Mutating a nanobody against AriR

The target was the biofilm and acid-resistance regulator AriR from Enterobacteriaceae: MLEDTTIHNAITDKALSSYFRSSGNLLEEESAVLGQAVTNLMLSGDNVNNKNIILSLIHSLETTSDILKADVIRKTLEIVLRYTADDM

The starting nanobody, with residues numbered sequentially along the chain: QVQLVESGGGSVQPGGSLRLSCVVSGYTSGIALTGWFRQVPGKGLEWVSGISRRRGRTYYADSVKGRFTISQDNAKNTVYLQMNSLKPEDTAMYYCAALTDDDDDDGPPFYWGKGTQVTVSS

This is the structural model for those sequences.
């Protein structure tokens, strides 16, 4: 954390990072969800790649009971999946 | 360690329907997400839909929401994509893919099938 720059610099997929960084306020909640997933991976010592981000988001979605949070997590996951096709 | 076999592709007129199937074998207990990607010749892969294995949460690209439905039958290790209201823009090779929850970060994120062709034309 500290700065959004630290979180975005940790993300291996630079196109994904650039998309969220350039979206401004349109994806504010989704960027917060992504930032938390990235932070959790960094604290665990895991690679911050799209596979691990997807796994983290699935876990969060499957454990949350808040409908509004679940919707934000789902939208965040759908964006990451879109960019993951390019890593294939 | 995971093998995927797609079936159910074919040719239909606009507005028609198809159901794709993906039979998954091998290390199926480690699968976290199964889904579908598609590719038009000369273009990159486009993610279409996914379903989480344990809780069956579904995910869709904006271009297919409301028209496609993903589902799974874990007893049969099969994932389905019901495609309704098909448009010519849906013409593509459709690939089933699976993401596993393992500690190997060196490989690509997904295991892939060989694909099944869907053609929507008048």
């Amino acid at each position: 954390m500290l700065e959004d720059t630290t979180i975005h610099n940790a993300i291996t997929d630079k196109a994904l990072s650039s998309y969220f960084r350039s979206s401004g306020n349109l994806l504010e909640e989704e960027s917060a969800v992504l930032g938390q997933a990235v932070t959790n991976l960094m604290l665990s010592g895991d690679n911050v790649n799209n596979k691990n981000i997807i796994l983290s988001l699935i876990h969060s979605l499957e454990t949350t009971s808040d409908i509004l949070k679940a919707d934000v997590i789902r939208k965040t996951l759908e964006i990451v999946l879109r960019y993951t096709a390019d890593d294939m | 360690q995971v093998q995927l076999v797609e079936s159910g592709g074919g040719s239909v007129q606009p507005g028609g329907s198809l159901r794709l199937s993906c039979v998954v074998s091998g290390y199926t207990s480690g699968i976290a997400l199964t889904g579908w990607f598609r590719q038009v010749p000369g273009k990159g892969l486009e993610w279409v839909s996914g379903i989480s294995r344990r809780r069956g949460r579904t995910y869709y690209a904006d271009s297919v929401k409301g028209r496609f439905t993903i589902s799974q039958d874990n007893a049969k290790n099969t994932v389905y994509l019901q495609m309704n209201s098909l448009k010519p823009e849906d013409t593509a090779m459709y690939y089933c893919a699976a993401l596993t929850d393992d500690d190997d970060d060196d490989g690509p994120p997904f295991y892939w099938g060989k694909g099944t062709q869907v053609t929507v034309s008048s």

Every structure and outcome described here was computed, and none rests on a binding measurement.

Trial 1 made L33N in the nanobody's CDR1 and was predicted to weaken binding greatly relative to the starting design, the initial reference. Leu33 had rested against the target's Ile58 and Leu81, but with asparagine the nanobody could not be placed reliably. A polar amide is probably a poor partner for two hydrocarbon side chains, which cannot replace its hydrogen bonds to water.

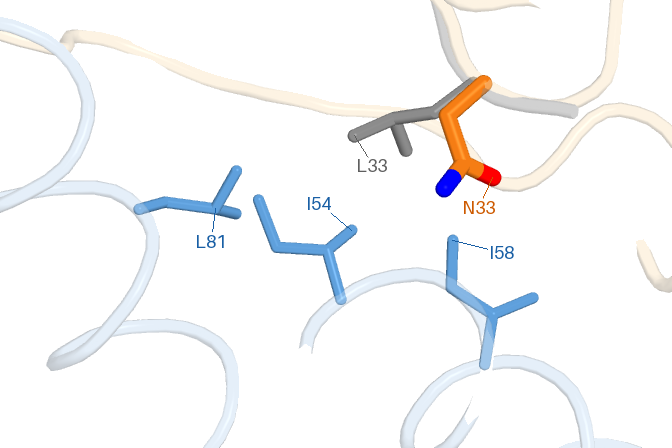
L33N is laid onto the earlier pose near the target's Ile54, Ile58 and Leu81, with the old side chain gray, the new one orange and target residues blue. Dashes in these pictures mark polar contacts in a single prediction; a bond that most other predictions lack is treated as absent in the text.

Trial 2, L99W/D105K in CDR3, was predicted to diminish binding. Leu99 had lain against the target's Lys51, Ile54 and Leu55, while Asp105 had hydrogen-bonded to its Asn47. The variant's position was uncertain. Tryptophan may have been too bulky, or lysine may have disrupted the hydrogen bond, but the two effects could not be separated.

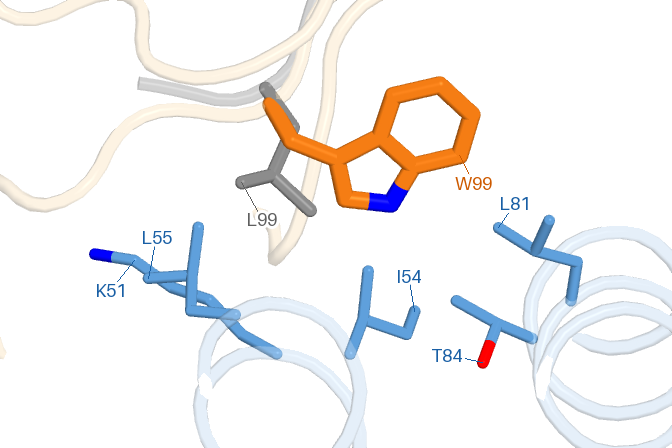
L99W is shown with the target's Lys51, Ile54, Leu55, Leu81 and Thr84.

In trial 3, L33G left the nanobody less likely to bind, by the model. Glycine removed the side chain that had reached the target's Ile58 and Leu81, and no dependable binding mode emerged. Together with the asparagine result, this suggested that position 33 needed nonpolar bulk, and that merely removing a polar mismatch was not enough.

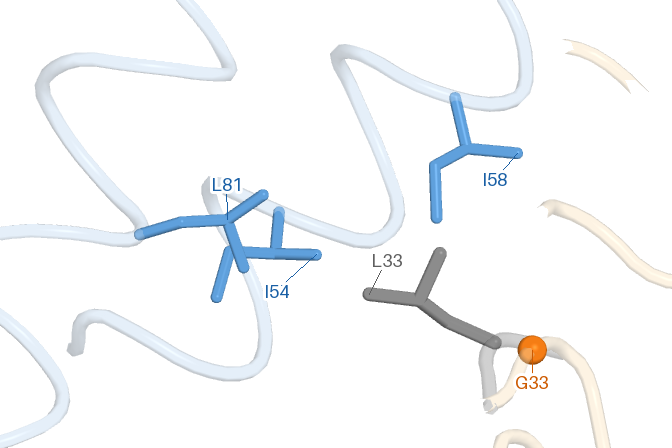
L33G is overlaid on the earlier pose beside the target's Ile54, Ile58 and Leu81.

Trial 4 combined L99V/P109Q in CDR3 and was far inferior by the score. Leu99 had contacted the target's Lys51, Ile54 and Leu55, and Pro109 its Thr84, whereas the variant had no trustworthy placement. Valine has a shorter reach than leucine, and glutamine lacks proline's backbone restraint, so either could have unsettled the loop.

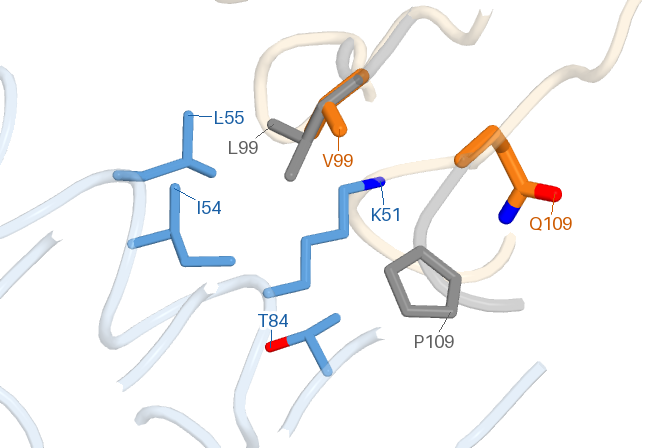
L99V/P109Q is superimposed on the earlier pose with the target's Lys51, Ile54, Leu55 and Thr84.

With D102E in CDR3, trial 5 left predicted binding about the same. Asp102 had formed a salt bridge with the target's Lys51, which the longer glutamate only grazed. The exact geometry of that bridge seemed to matter little, at least with the negative charge retained. The reference did not change.

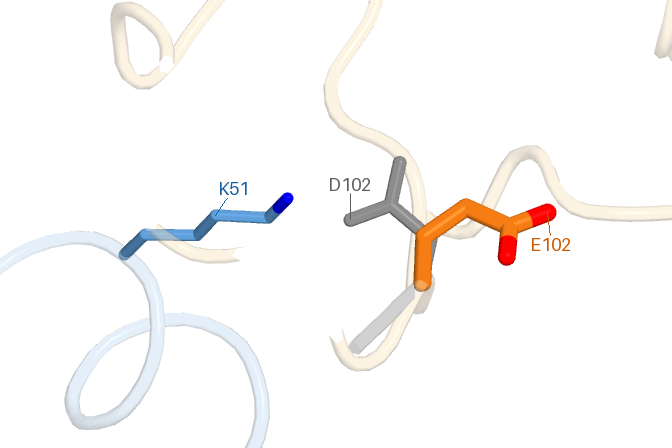
D102E is shown beside the target's Lys51.

Trial 6 introduced D101Y/F110H in CDR3, a pair predicted to weaken binding. Asp101 had leaned on the target's Leu55, and Phe110 had covered its Leu81, Thr84 and Met88. The variant could not be positioned with confidence. Histidine is smaller and more polar than phenylalanine and plausibly suited that largely nonpolar surface less well, though the added tyrosine could also have contributed.

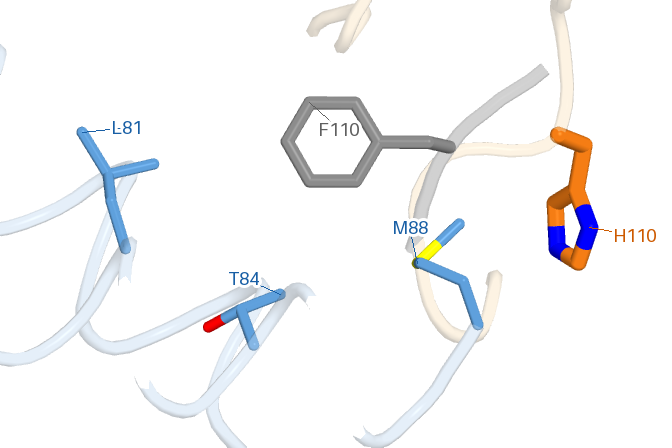
F110H is shown with the target's Leu81, Thr84 and Met88.

Trial 7, L33Q/F110S, made the nanobody much less likely to bind, by the model. Both original side chains had touched the target's Leu81, with Leu33 also meeting Ile58 and Phe110 also meeting Thr84 and Met88. The predicted arrangement became unreliable. Making both positions polar probably stripped away much of the hydrophobic contact, although each mutation's share was unknown.

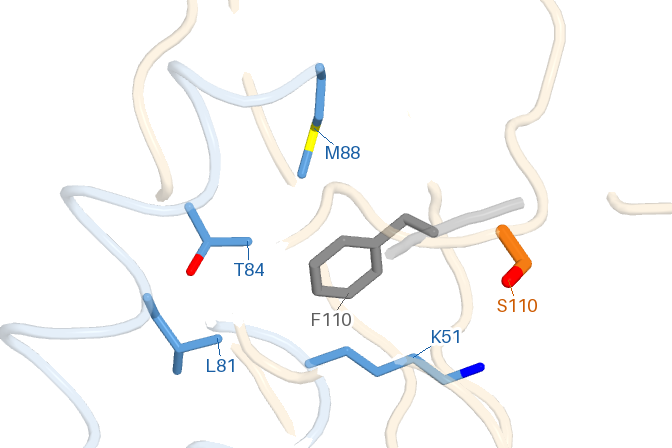
F110S is laid onto the earlier pose near the target's Lys51, Leu81, Thr84 and Met88.

Trial 8 paired R54Y in CDR2 with D101A in CDR3 and was roughly level with the reference by the score. Arginine and tyrosine at position 54 both just brushed the target's Glu62, and Ala101 kept only a trace of the aspartate's contact with the target's Leu55. Neither side chain appeared essential, unless opposing effects cancelled. The pair was not kept.

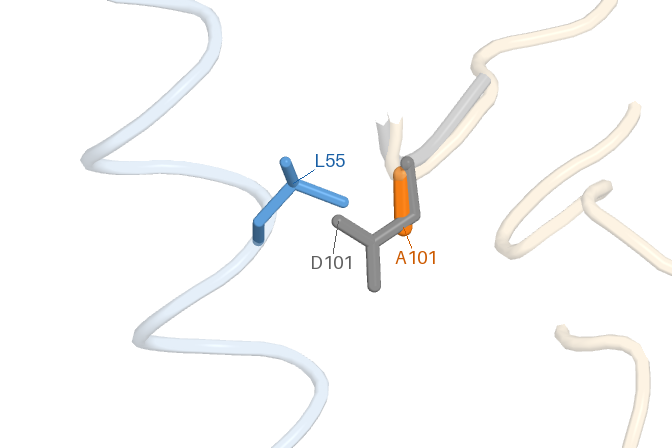
D101A is shown next to the target's Leu55.

Trial 9 tested F110H alone, and it was predicted to diminish binding. Phenylalanine's fit against the target's Leu81, Thr84 and Met88 again gave way to an uncertain placement. This mutation was therefore enough to explain a setback like that of trial 6 without D101Y. A polar ring was apparently no substitute for a hydrophobic one here.

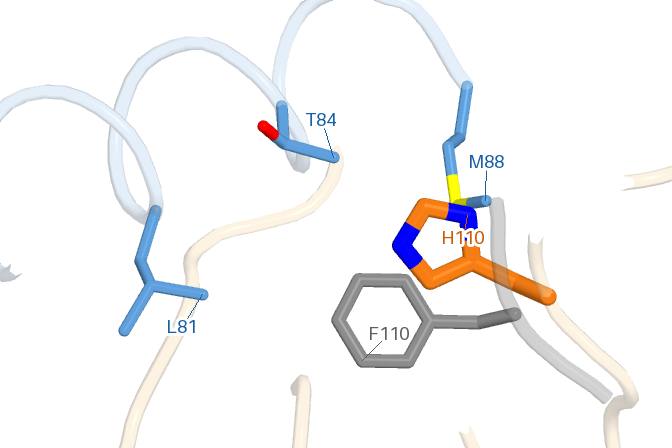
F110H is shown against the target's Leu81, Thr84 and Met88.

In trial 10, the CDR2 pair R55Y/Y59S was inferior by the score. Arg55 had lain along the target's Glu62 and hydrogen-bonded to its backbone, while Tyr59 had spanned the target's Leu61, Arg74 and Leu77. No convincing complex was predicted for the variant. Tyrosine lacks arginine's charge and flexible reach, and serine covers far less surface than a ring, so either loss may have mattered.

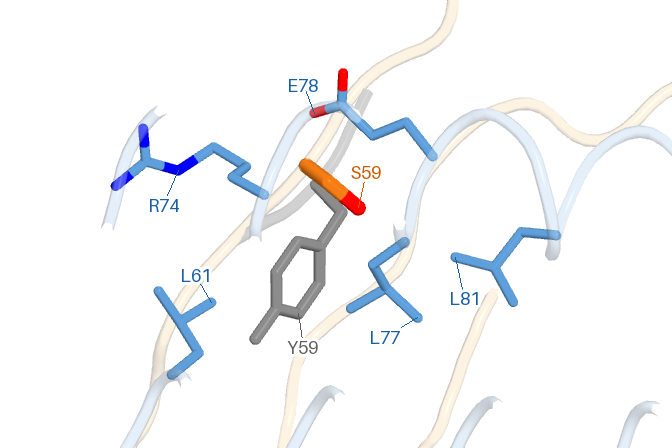
Y59S is overlaid on the earlier pose with the target's Leu61, Arg74, Leu77, Glu78 and Leu81.

Trial 11 brought in S29D/T100L and was predicted to boost binding. Position 29 in CDR1 had no consistent target contact before or after. In CDR3, Thr100 had made a backbone hydrogen bond to the target's Lys51, whereas Leu100 only skimmed Lys51 and Leu55. Elsewhere, the nanobody's Arg57 came to rest on the target's Leu61, and its Ser52 lost a hydrogen bond to Glu62. These contacts did not clearly explain the gain. Both mutations were carried forward in the new reference.

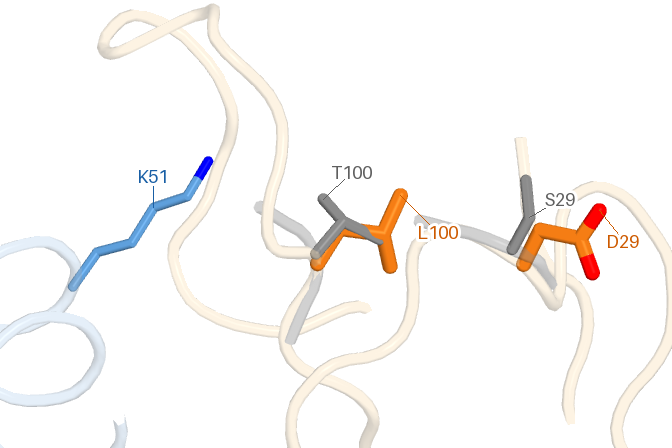
T100L/S29D is shown with the target's Lys51.

Trial 12, A32N/R57K, was predicted to weaken binding sharply. Ala32 in CDR1 had lightly touched the target's Leu55 and Ile58, and Arg57 in CDR2 had leaned on its Leu61. The variant's placement was doubtful. Asparagine may have crowded a polar group against nonpolar residues, or lysine may have fitted Leu61 less well than arginine.

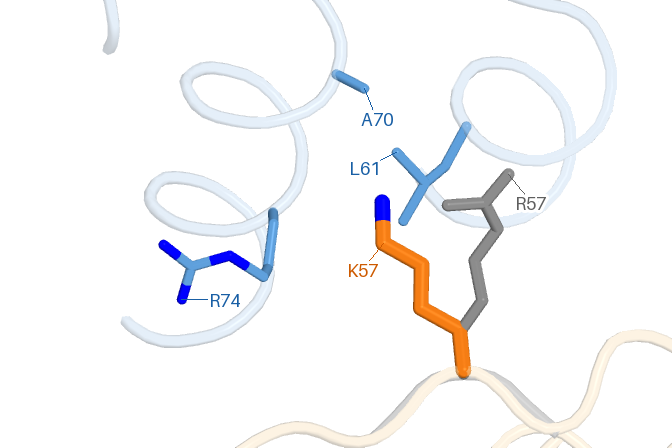
R57K is superimposed on the earlier pose near the target's Leu61, Ala70 and Arg74.

Trial 13 made R55P/L99F, and the result was less likely to bind, by the model. Pro55 scarcely reached the target's Glu62, losing arginine's hydrogen bond. Phe99 met the target's Ile54 and Ile58, where leucine had met Lys51, Ile54 and Leu55. The nanobody shifted: its Phe37, Trp47 and Ser52 gained contacts with Leu81, Arg74 and Glu62, respectively, while its Leu33, Phe37 and Arg57 lost those with Leu81, Ala85 and Leu61. Either the lost hydrogen bond or the larger ring might have prompted this less favorable fit.

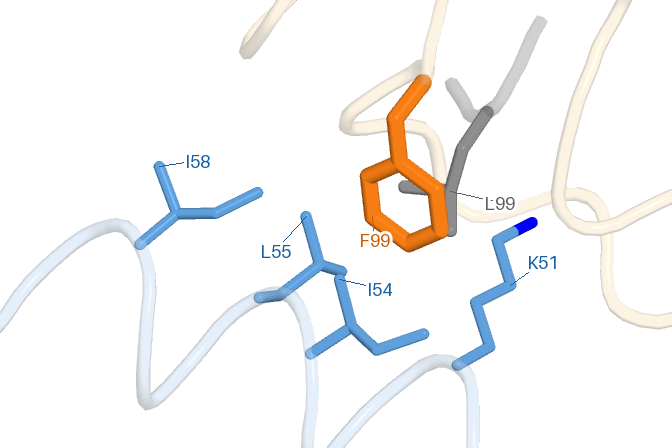
L99F is shown among the target's Lys51, Ile54, Leu55 and Ile58.

In trial 14, R57D/P109D was predicted to strengthen binding greatly. Asp57 kept arginine's contact with the target's Leu61, and Asp109 traded proline's contact with Thr84 for a faint one with Lys51. The nanobody's Arg55 also gained a hydrogen bond to the backbone of the target's Leu61. Charge complementarity was a plausible reason, since position 57 lay near the target's positive Arg74 and position 109 near its Lys51. Neither mutation could be credited alone, and both entered the reference.

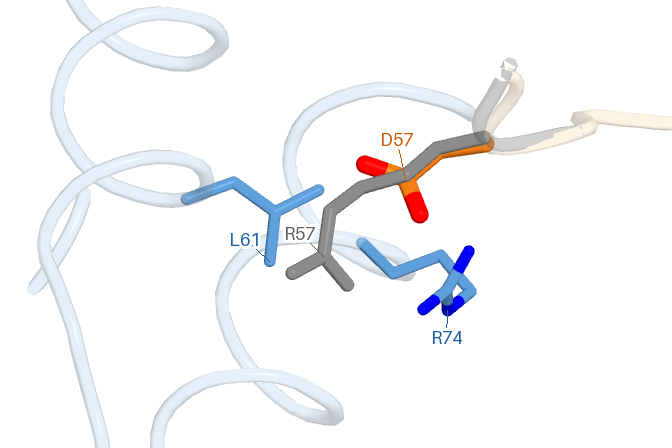
R57D is shown beside the target's Leu61 and Arg74.

Trial 15, Y59F in CDR2, was superior by the score. Phenylalanine contacted the target's Leu61, Arg74, Leu77 and Glu78, just as tyrosine had in the reference, so the contacts alone did not explain the gain. Removing the hydroxyl may have spared the cost of partly burying a polar group while preserving the ring's fit. This variant became the reference.

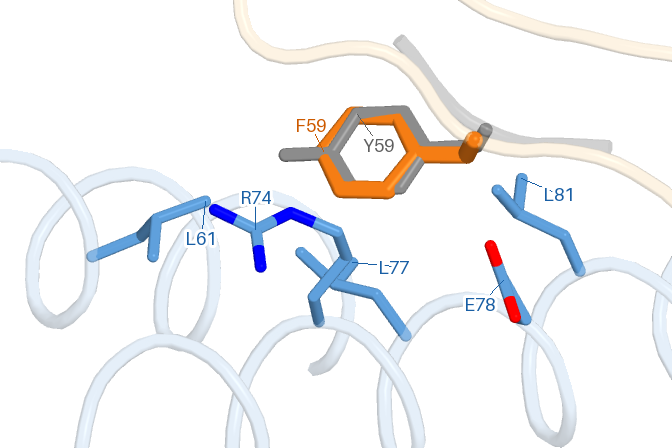
Y59F is shown with the target's Leu61, Arg74, Leu77, Glu78 and Leu81.

Trial 16 made L99I in CDR3, with little change in predicted binding. Isoleucine kept leucine's contacts with the target's Lys51, Ile54 and Leu55, and the nanobody's Phe110 picked up one with Thr84. A side chain of equal size and similar hydrophobicity seemed to serve just as well. The reference kept leucine.

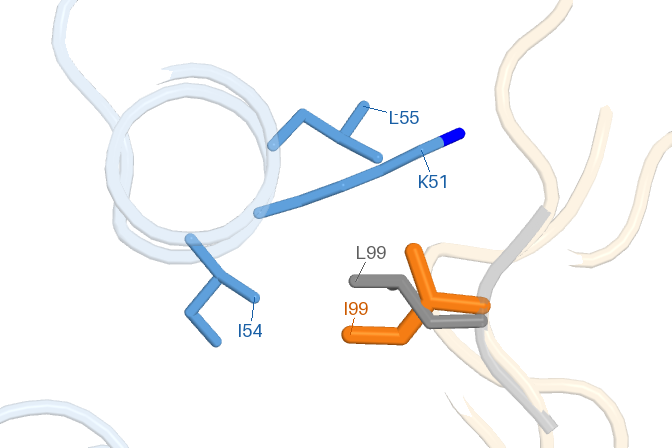
L99I is shown with the target's Lys51, Ile54 and Leu55.

The best design overall came from trial 15 and carried S29D/R57D/Y59F/T100L/P109D. It was far superior to the start by the score, and its interface was predicted with confidence.

Its sequence was: QVQLVESGGGSVQPGGSLRLSCVVSGYTDGIALTGWFRQVPGKGLEWVSGISRRRGDTFYADSVKGRFTISQDNAKNTVYLQMNSLKPEDTAMYYCAALLDDDDDDGPDFYWGKGTQVTVSS

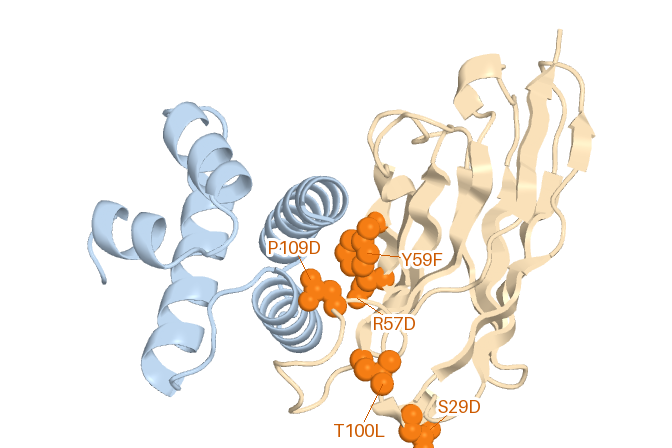
The whole final complex is shown with AriR pale blue, the nanobody pale orange and side chains that differ from the start as orange spheres.

Overall, the predictions favored hydrophobic coverage of AriR's helices. The clearest preferences in the nanobody were leucine at 33 against the target's Ile58 and Leu81, phenylalanine at 59 against Leu61 and Leu77, and phenylalanine at 110 by Met88. Leucine or isoleucine served at 99 against Ile54 and Leu55. The framework residues Phe37, Leu45, Trp47 and Trp112, never mutated, extended this coverage over the target's Leu81, Ala85 and Met88.

Around that core, the predictions favored complementary charges and hydrogen bonds. In the final model, the nanobody's Asp57 formed a salt bridge with the target's Arg74, and its Lys65 formed one with Glu78. Its Asp102 and Asp109 flanked the target's Lys51, while its Arg55 hydrogen-bonded to the backbone of Leu61 and Glu62.

The changes most clearly disfavored were asparagine or glycine at nanobody position 33 and histidine at 110. Shrinking or enlarging residue 99, replacing Arg55, and placing asparagine at 32, lysine at 57 or serine at 59 also accompanied weaker predicted binding, but only in paired mutations, so those warnings were less certain.